Engineer: How does a binder cover exposed hydrophobic side chains while also satisfying the hydrogen bonding groups along a strand edge? That is the problem at this site on the BTB domain of human KCTD19, and the starting design is a 93-residue minibinder.

Target sequence: IKVYVGSHWYATTLQTLLKYPELLSNPQRVYWITYGQTLLIHGDGQMFRHILNFLRLGKLFLPSEFKEWPLFCQEVEEYHIPSLSEAL

Starting binder sequence: HHYSVIAYPARLKDGREIPLLFRDISDEDARSIIRLLKRVASGELKGSSVYESENRIATVTEKRDYLELDSRLKDGKYPIRTIISIEEARELQ

This is the structural model for those sequences.
Amino acid sequence: IKVYVGSHWYATTLQTLLKYPELLSNPQRVYWITYGQTLLIHGDGQMFRHILNFLRLGKLFLPSEFKEWPLFCQEVEEYHIPSLSEAL
Amino acid sequence: HHYSVIAYPARLKDGREIPLLFRDISDEDARSIIRLLKRVASGELKGSSVYESENRIATVTEKRDYLELDSRLKDGKYPIRTIISIEEARELQ
């Protein structure tokens, strides 16, 4: 399926997304679009890459010199996924 | 965690299936919501229509080219918002 976030898109599986049902229960940010089987997310598309990796792996793996840390933390807070927030 | 997301296989008249995503939904509620989507898409119901069961509330809102479905528990928890085209909704079985 496709995930569209802030002019970026990612290919992933529904199985990956369903591991964290809190992602889907975010009505201000997340919509399921049946046409094309697409998840539409309002957010920073570049930062979402790290969040998607967390959904797949259960851990955050960020660069050692991650200069965008404050922006990433702000984005994570808006997803309301407790296990993701705990991984910070 | 007692509430999981279910990909309900909604069947179209041409034999295709589209997954409708719900939090912890019974087959009875899912079928009733599908019937509501069909009634709105056919023009039988206009604007916003509500399905309510013992533990769930679902709202279908008609937009120009699509329907917006908001399904959640009665206490307001675990909302999922779905966009389905009117064309797809007309084809639901």

Analyst: The structures, and every verdict on whether binding rises, falls or holds, are computed rather than measured. Binder strand 6 pairs with the target backbone, Arg81 with target Trp32 and Ile83 with target Trp32 and Thr34. Binder Val5 and Leu21 cover a patch formed by target Leu14, Leu18, Pro21, Leu24 and Trp32.

Engineer: With that design as the parent sequence, how would you classify the effect of V5F and R81L on affinity?

Analyst: Strongly detrimental, by prediction. In the parent, Val5 on strand 1 rests against target Leu18, Pro21 and Leu24, and Arg81 against target Pro27 and Tyr31. The mutant has no reliable docked position. Phenylalanine may crowd the patch, but either mutation could be responsible.

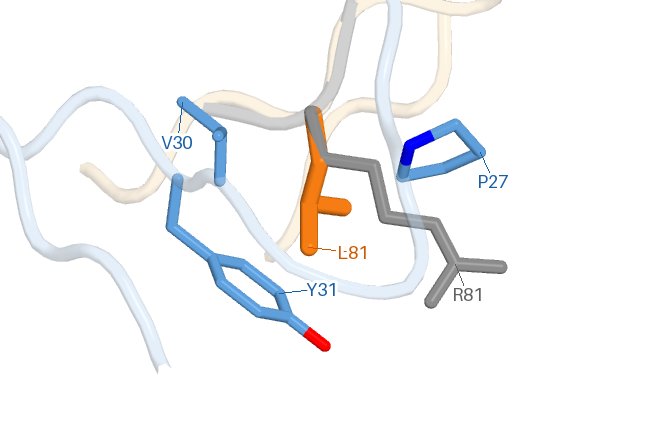
R81L is overlaid on the parent pose, with the old side chain gray, the new one orange, and target Pro27, Val30 and Tyr31 blue. The close-ups each come from a single predicted structure, whose polar contacts are dashed; the text counts only contacts that most of the models share.

Engineer: What's the likely effect of E68D with S85A?

Analyst: Likely a large loss in binding. Glu68 on strand 5 only grazes target Tyr31, as Ser85 on strand 6 does target Thr34. Such slight contacts don't explain why the mutant cannot be placed with confidence.

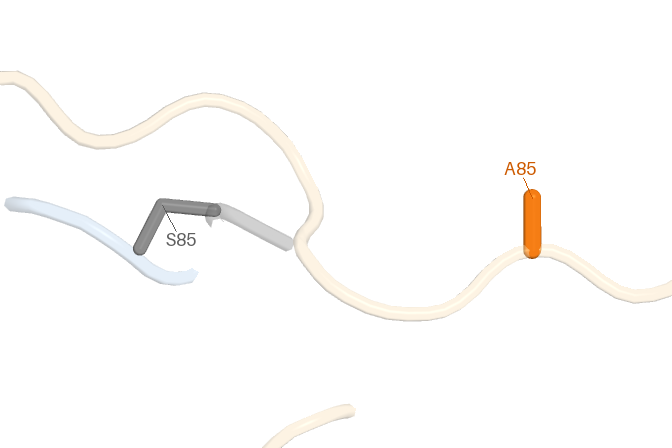
S85A is overlaid on the parent pose, with no target residue near enough to draw.

Engineer: Do R23E and I80Y leave the target bound more firmly than the parent sequence does?

Analyst: No, less firmly, as modelled. Arg23 on strand 2 touches target Pro21 and hydrogen bonds to target Ser25, whereas the shorter, oppositely charged glutamate makes no lasting contact. Tyr80 on strand 6 keeps target Leu24 and adds Ser25, but binder Val5 loses that leucine. The missing hydrogen bond may contribute.

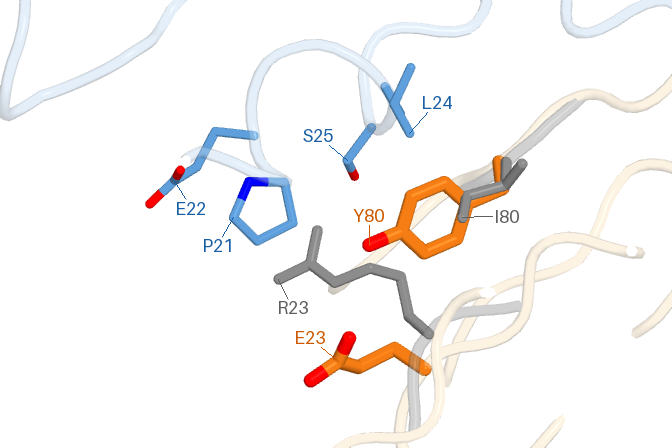
I80Y and R23E appear with target Pro21, Glu22, Leu24 and Ser25.

Engineer: Classify T82A with E88D: enhancing, neutral or detrimental?

Analyst: Predicted to be very detrimental. Alanine on strand 6 still touches target Trp32, as threonine does. Glu88 on helix 2 hydrogen bonds to target Thr34 and lies against Tyr35, while aspartate, a carbon shorter, holds neither. Binder Val5 and Leu21 also lose target Leu24, so shorter reach may be only part of the cause.

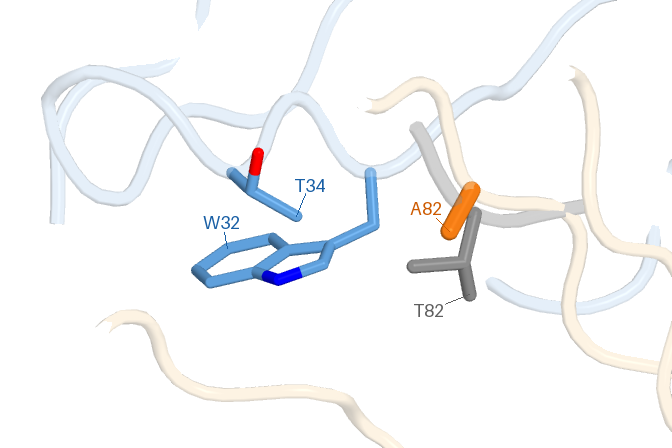
T82A is shown beside target Trp32 and Thr34.

Engineer: What should I expect from L21T and I84V?

Analyst: A steep drop in predicted binding, with no dependable pose. Leu21 on strand 2 spans target Leu14, Leu24 and Trp32, and the smaller, more polar threonine probably covers them poorly. Ile84 on strand 6 merely brushes target Thr34, though shortening it may matter too.

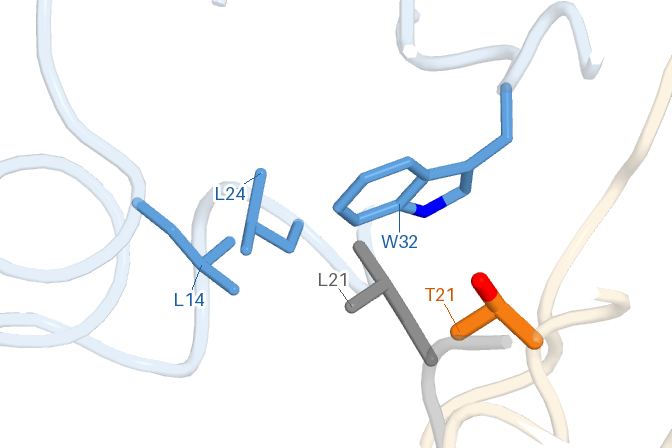
L21T is shown with target Leu14, Leu24 and Trp32.

Engineer: I'm curious whether I18L with E88Q holds the target more firmly.

Analyst: No, far less firmly in the prediction, and the docking is uncertain. Ile18 on strand 2 and Glu88 both meet target Thr34 in the parent. Leucine moves a branch point and glutamine removes a charge, so preserving size appears insufficient here.

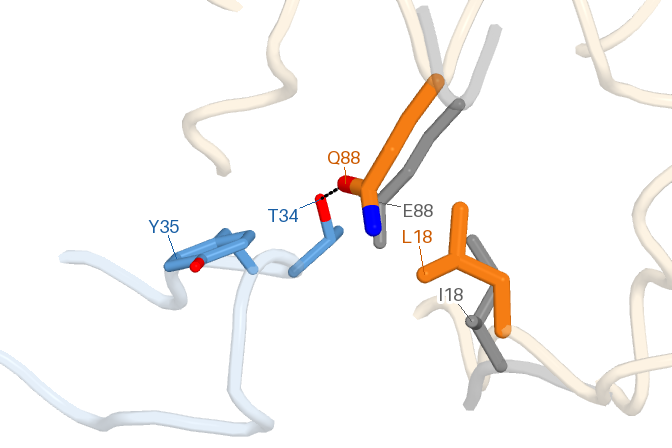
E88Q and I18L appear beside target Thr34 and Tyr35.

Engineer: How would you class V5I with R81Y?

Analyst: Strongly detrimental to computed affinity. Ile5 keeps valine's partners. Tyr81 retains the backbone pairing and target Tyr31, but trades target Pro27 for Arg29. Binder Pro79 also loses target Pro27, and binder Leu21 loses target Leu24, suggesting that the new shapes disturb neighboring packing.

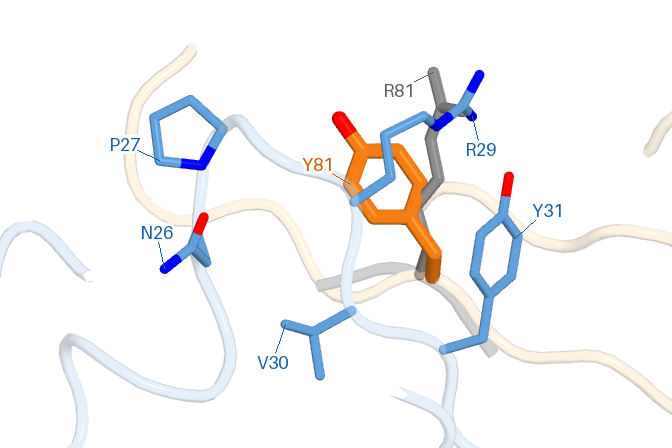
R81Y is shown with target Asn26, Pro27, Arg29, Val30 and Tyr31.

Engineer: What's the likely result of L20V and E88R?

Analyst: Likely a major loss, with no convincing complex predicted. Leu20 on strand 2 only skims target Trp32 and Thr34. Arginine reverses the charge at binder position 88 and cannot accept a hydrogen bond as glutamate can, which may suit target Thr34 poorly.

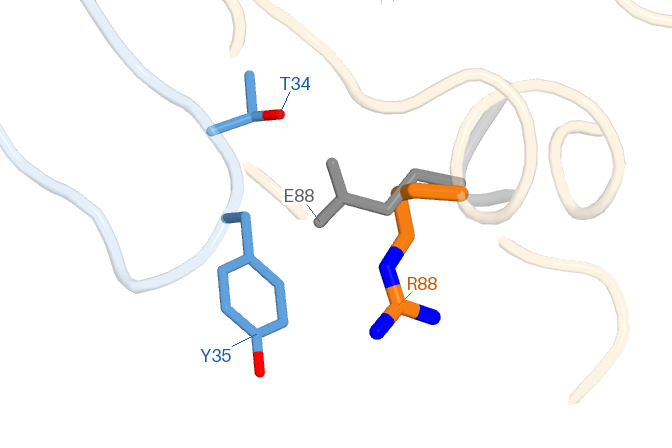
E88R is overlaid on the parent pose near target Thr34 and Tyr35.

Engineer: Is the target held more tightly with A7S and R81L?

Analyst: No, the modelled hold is much weaker and the placement unreliable. Ala7 on strand 1 hardly reaches target Leu14, while Arg81 lies along target Pro27 and Tyr31. R81L has now fared badly with different partners, which casts suspicion on it without isolating it.

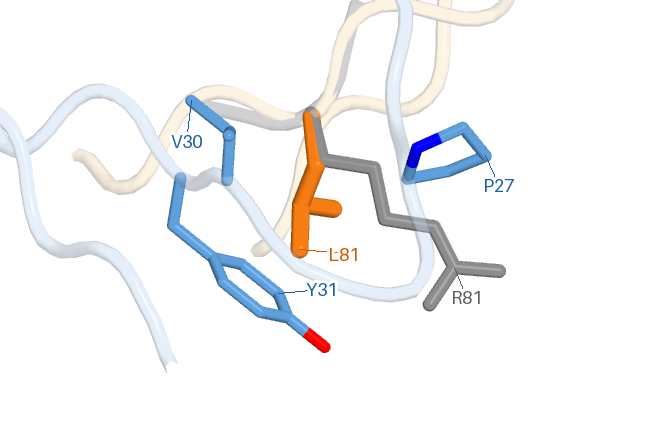
R81L is overlaid on the parent pose near target Pro27, Val30 and Tyr31.

Engineer: Is L20K with I83L enhancing, neutral or detrimental?

Analyst: Severely detrimental, as computed, leaving no trustworthy pose. Ile83 pairs with the target backbone while its side chain meets target Tyr31 and Ile33. Leucine favors strands less than isoleucine and may loosen that pairing. Lysine at binder position 20 could separately unsettle the fold.

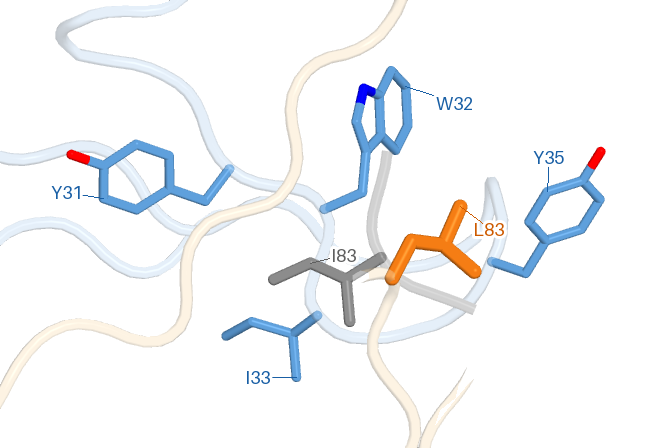
I83L appears with target Tyr31, Trp32, Ile33 and Tyr35.

Engineer: What are I18E and L21F likely to do?

Analyst: They are expected to weaken binding greatly, and no clear docking emerges. Glutamate puts a charge where Ile18 rests on target Thr34. Phenylalanine is hydrophobic, but may be too bulky for leucine's place among target Leu14, Leu24 and Trp32.

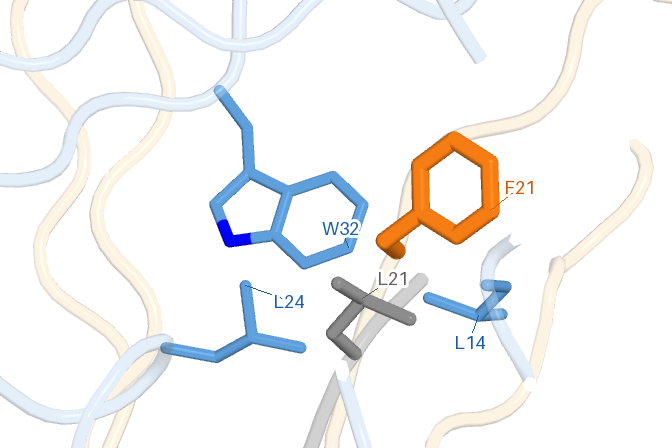
L21F is shown with target Leu14, Leu24 and Trp32.

Engineer: Do R81N and E88M give a firmer hold than the parent sequence?

Analyst: No, a far looser one is predicted, without a credible pose. Asparagine lacks the long chain that Arg81 lays against target Pro27 and Tyr31, and methionine is a poor substitute for Glu88's hydrogen bond to target Thr34. Either could account for it.

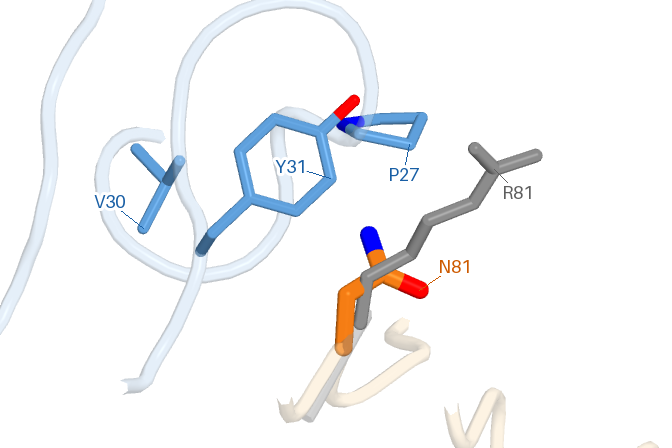
R81N appears beside target Pro27, Val30 and Tyr31.

Engineer: The parent sequence is still the starting design. How do you classify A7G with T82I?

Analyst: Enhancing, by prediction, and this mutant becomes the parent sequence. Gly7 gives up a faint contact with target Leu14. Ile82 keeps threonine's strand-friendly branching but offers target Trp32 a wholly nonpolar surface, a plausible though unisolated source of the gain. Binder Ile84 also settles against target Thr34, while binder Pro19 stops packing against Trp32.

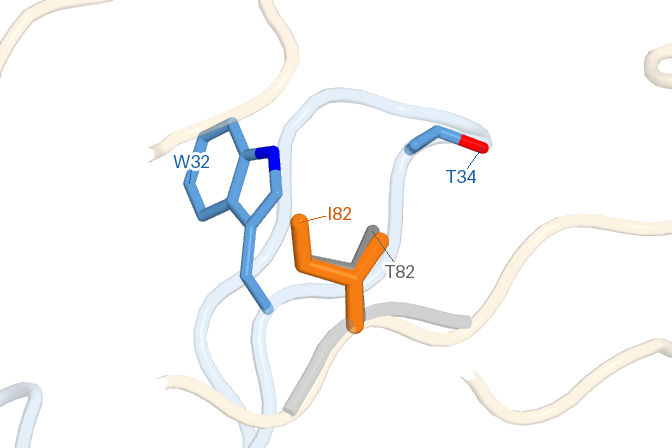
T82I is shown beside target Trp32 and Thr34.

Engineer: What's the likely effect of adding R23Q and K77P?

Analyst: Likely a gain in modelled binding, and both carry forward. Gln23 loses arginine's contact with target Pro21 but keeps the hydrogen bond to Ser25, which glutamate does not. Pro77 meets target Ser25, where lysine has no stable contact, and may stiffen its loop. Binder Pro79 releases that serine, while binder Tyr3 gains target Pro21, and binder Tyr78 and Arg81 make new contacts with target Pro27.

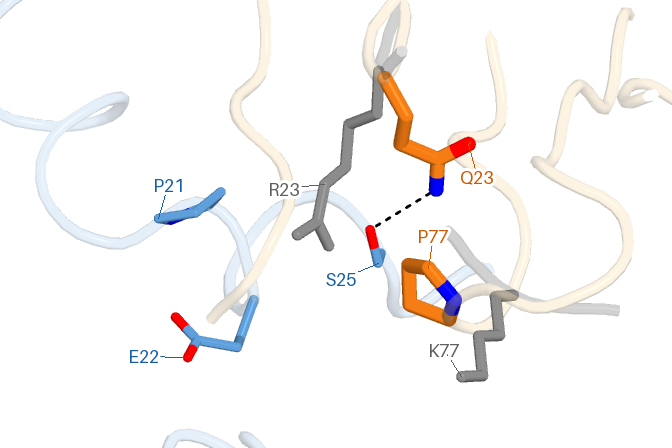
R23Q and K77P appear with target Pro21, Glu22 and Ser25.

Engineer: I'm curious whether Y78H and P79F bind the target more firmly than this parent sequence.

Analyst: No, about as firmly in the prediction, so neither is kept. Both loop positions touch target Pro27 before and after. Binder Tyr3 gains a hydrogen bond to target Ser25 as binder Arg81 loses its hold on Pro27, and those shifts may offset each other.

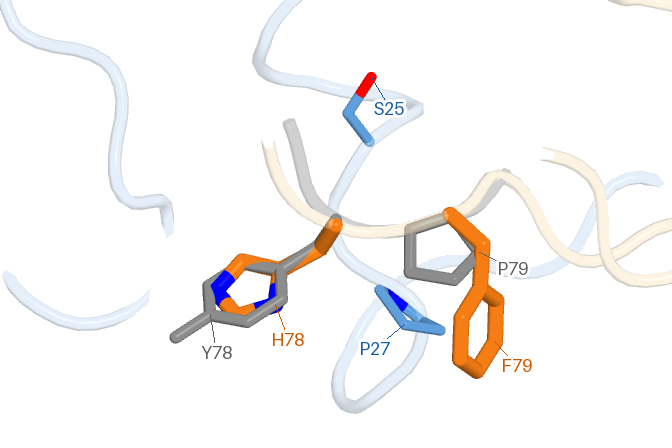
P79F and Y78H are shown with target Ser25 and Pro27.

Engineer: Classify the effect of H2N with P19L.

Analyst: Enhancing for computed affinity, so both join the parent sequence. Loop position 2 makes no persistent contact either way. On strand 2, Leu19 keeps proline's backbone hydrogen bond to target Trp32 and now packs against that tryptophan instead of target Gln37. Better cover of the ring may explain the gain, though binder Tyr3 also adds a hydrogen bond to target Ser25.

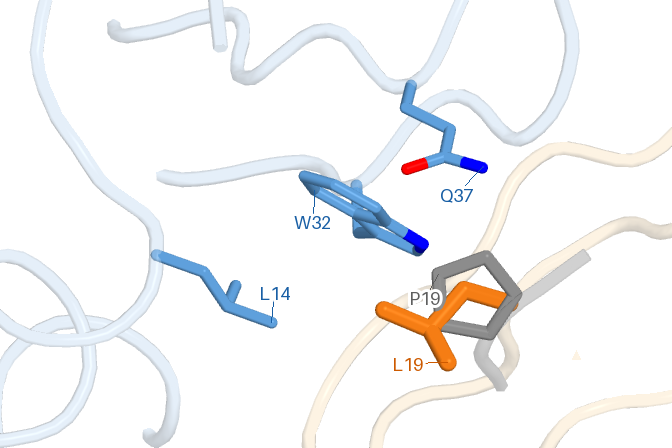
P19L appears with target Leu14, Trp32 and Gln37.

Engineer: What's likely to follow from Y3Q and I84A?

Analyst: A large predicted loss, with no reliable placement, so the parent stays. Tyr3, in a loop, lies against target Pro21 and hydrogen bonds to Ser25, and glutamine may not manage both. Ile84 only grazes target Thr34 in this parent, but alanine could weaken its strand.

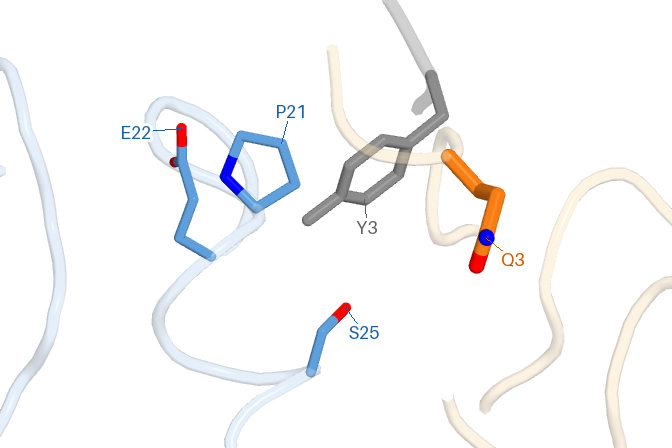
Y3Q is shown with target Pro21, Glu22 and Ser25.

Engineer: Which design comes out best overall?

Analyst: The one carrying H2N, A7G, P19L, R23Q, K77P and T82I. It is predicted to bind far better than the start, with a confidently modelled interface.

Final binder sequence: HNYSVIGYPARLKDGREILLLFQDISDEDARSIIRLLKRVASGELKGSSVYESENRIATVTEKRDYLELDSRLKDGPYPIRIIISIEEARELQ

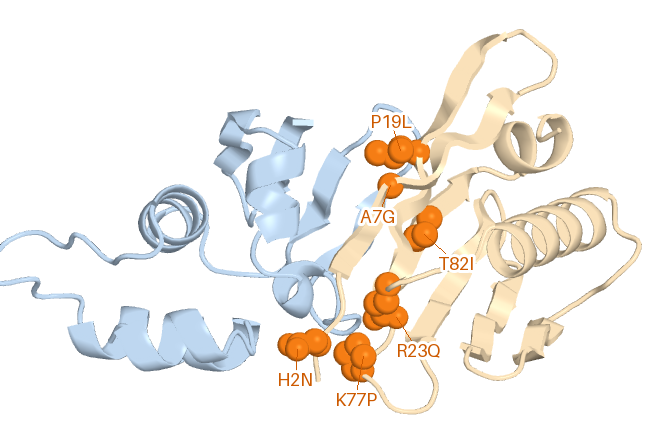
The whole final complex shows the target in pale blue and the binder in pale orange, with side chains that differ from the start as orange spheres.

Engineer: What does this target want from a binder?

Analyst: The predictions favor backbone pairing through binder Arg81 and Ile83, with aliphatic side chains at binder positions 19, 21 and 82 around target Trp32. They favor a compact Val5 against target Leu18 and Pro21, and Ile18 and Glu88 beside target Thr34. Around target Ser25, they prefer neutral hydrogen bonding partners, Tyr3 and Gln23, with Pro77 alongside. Binder positions 78 and 79 appear to tolerate other rings against target Pro27.

Because the mutations come in pairs, each preference is an inference. Within that limit, the predictions argue against replacing binder Arg81 or Glu88, enlarging Val5, resizing Leu21, shortening Ile84 or putting a negative charge at position 18 or 23. Even swapping isoleucine for leucine at binder position 18 or 83 accompanies a large predicted loss, so shape seems to matter as well as hydrophobicity.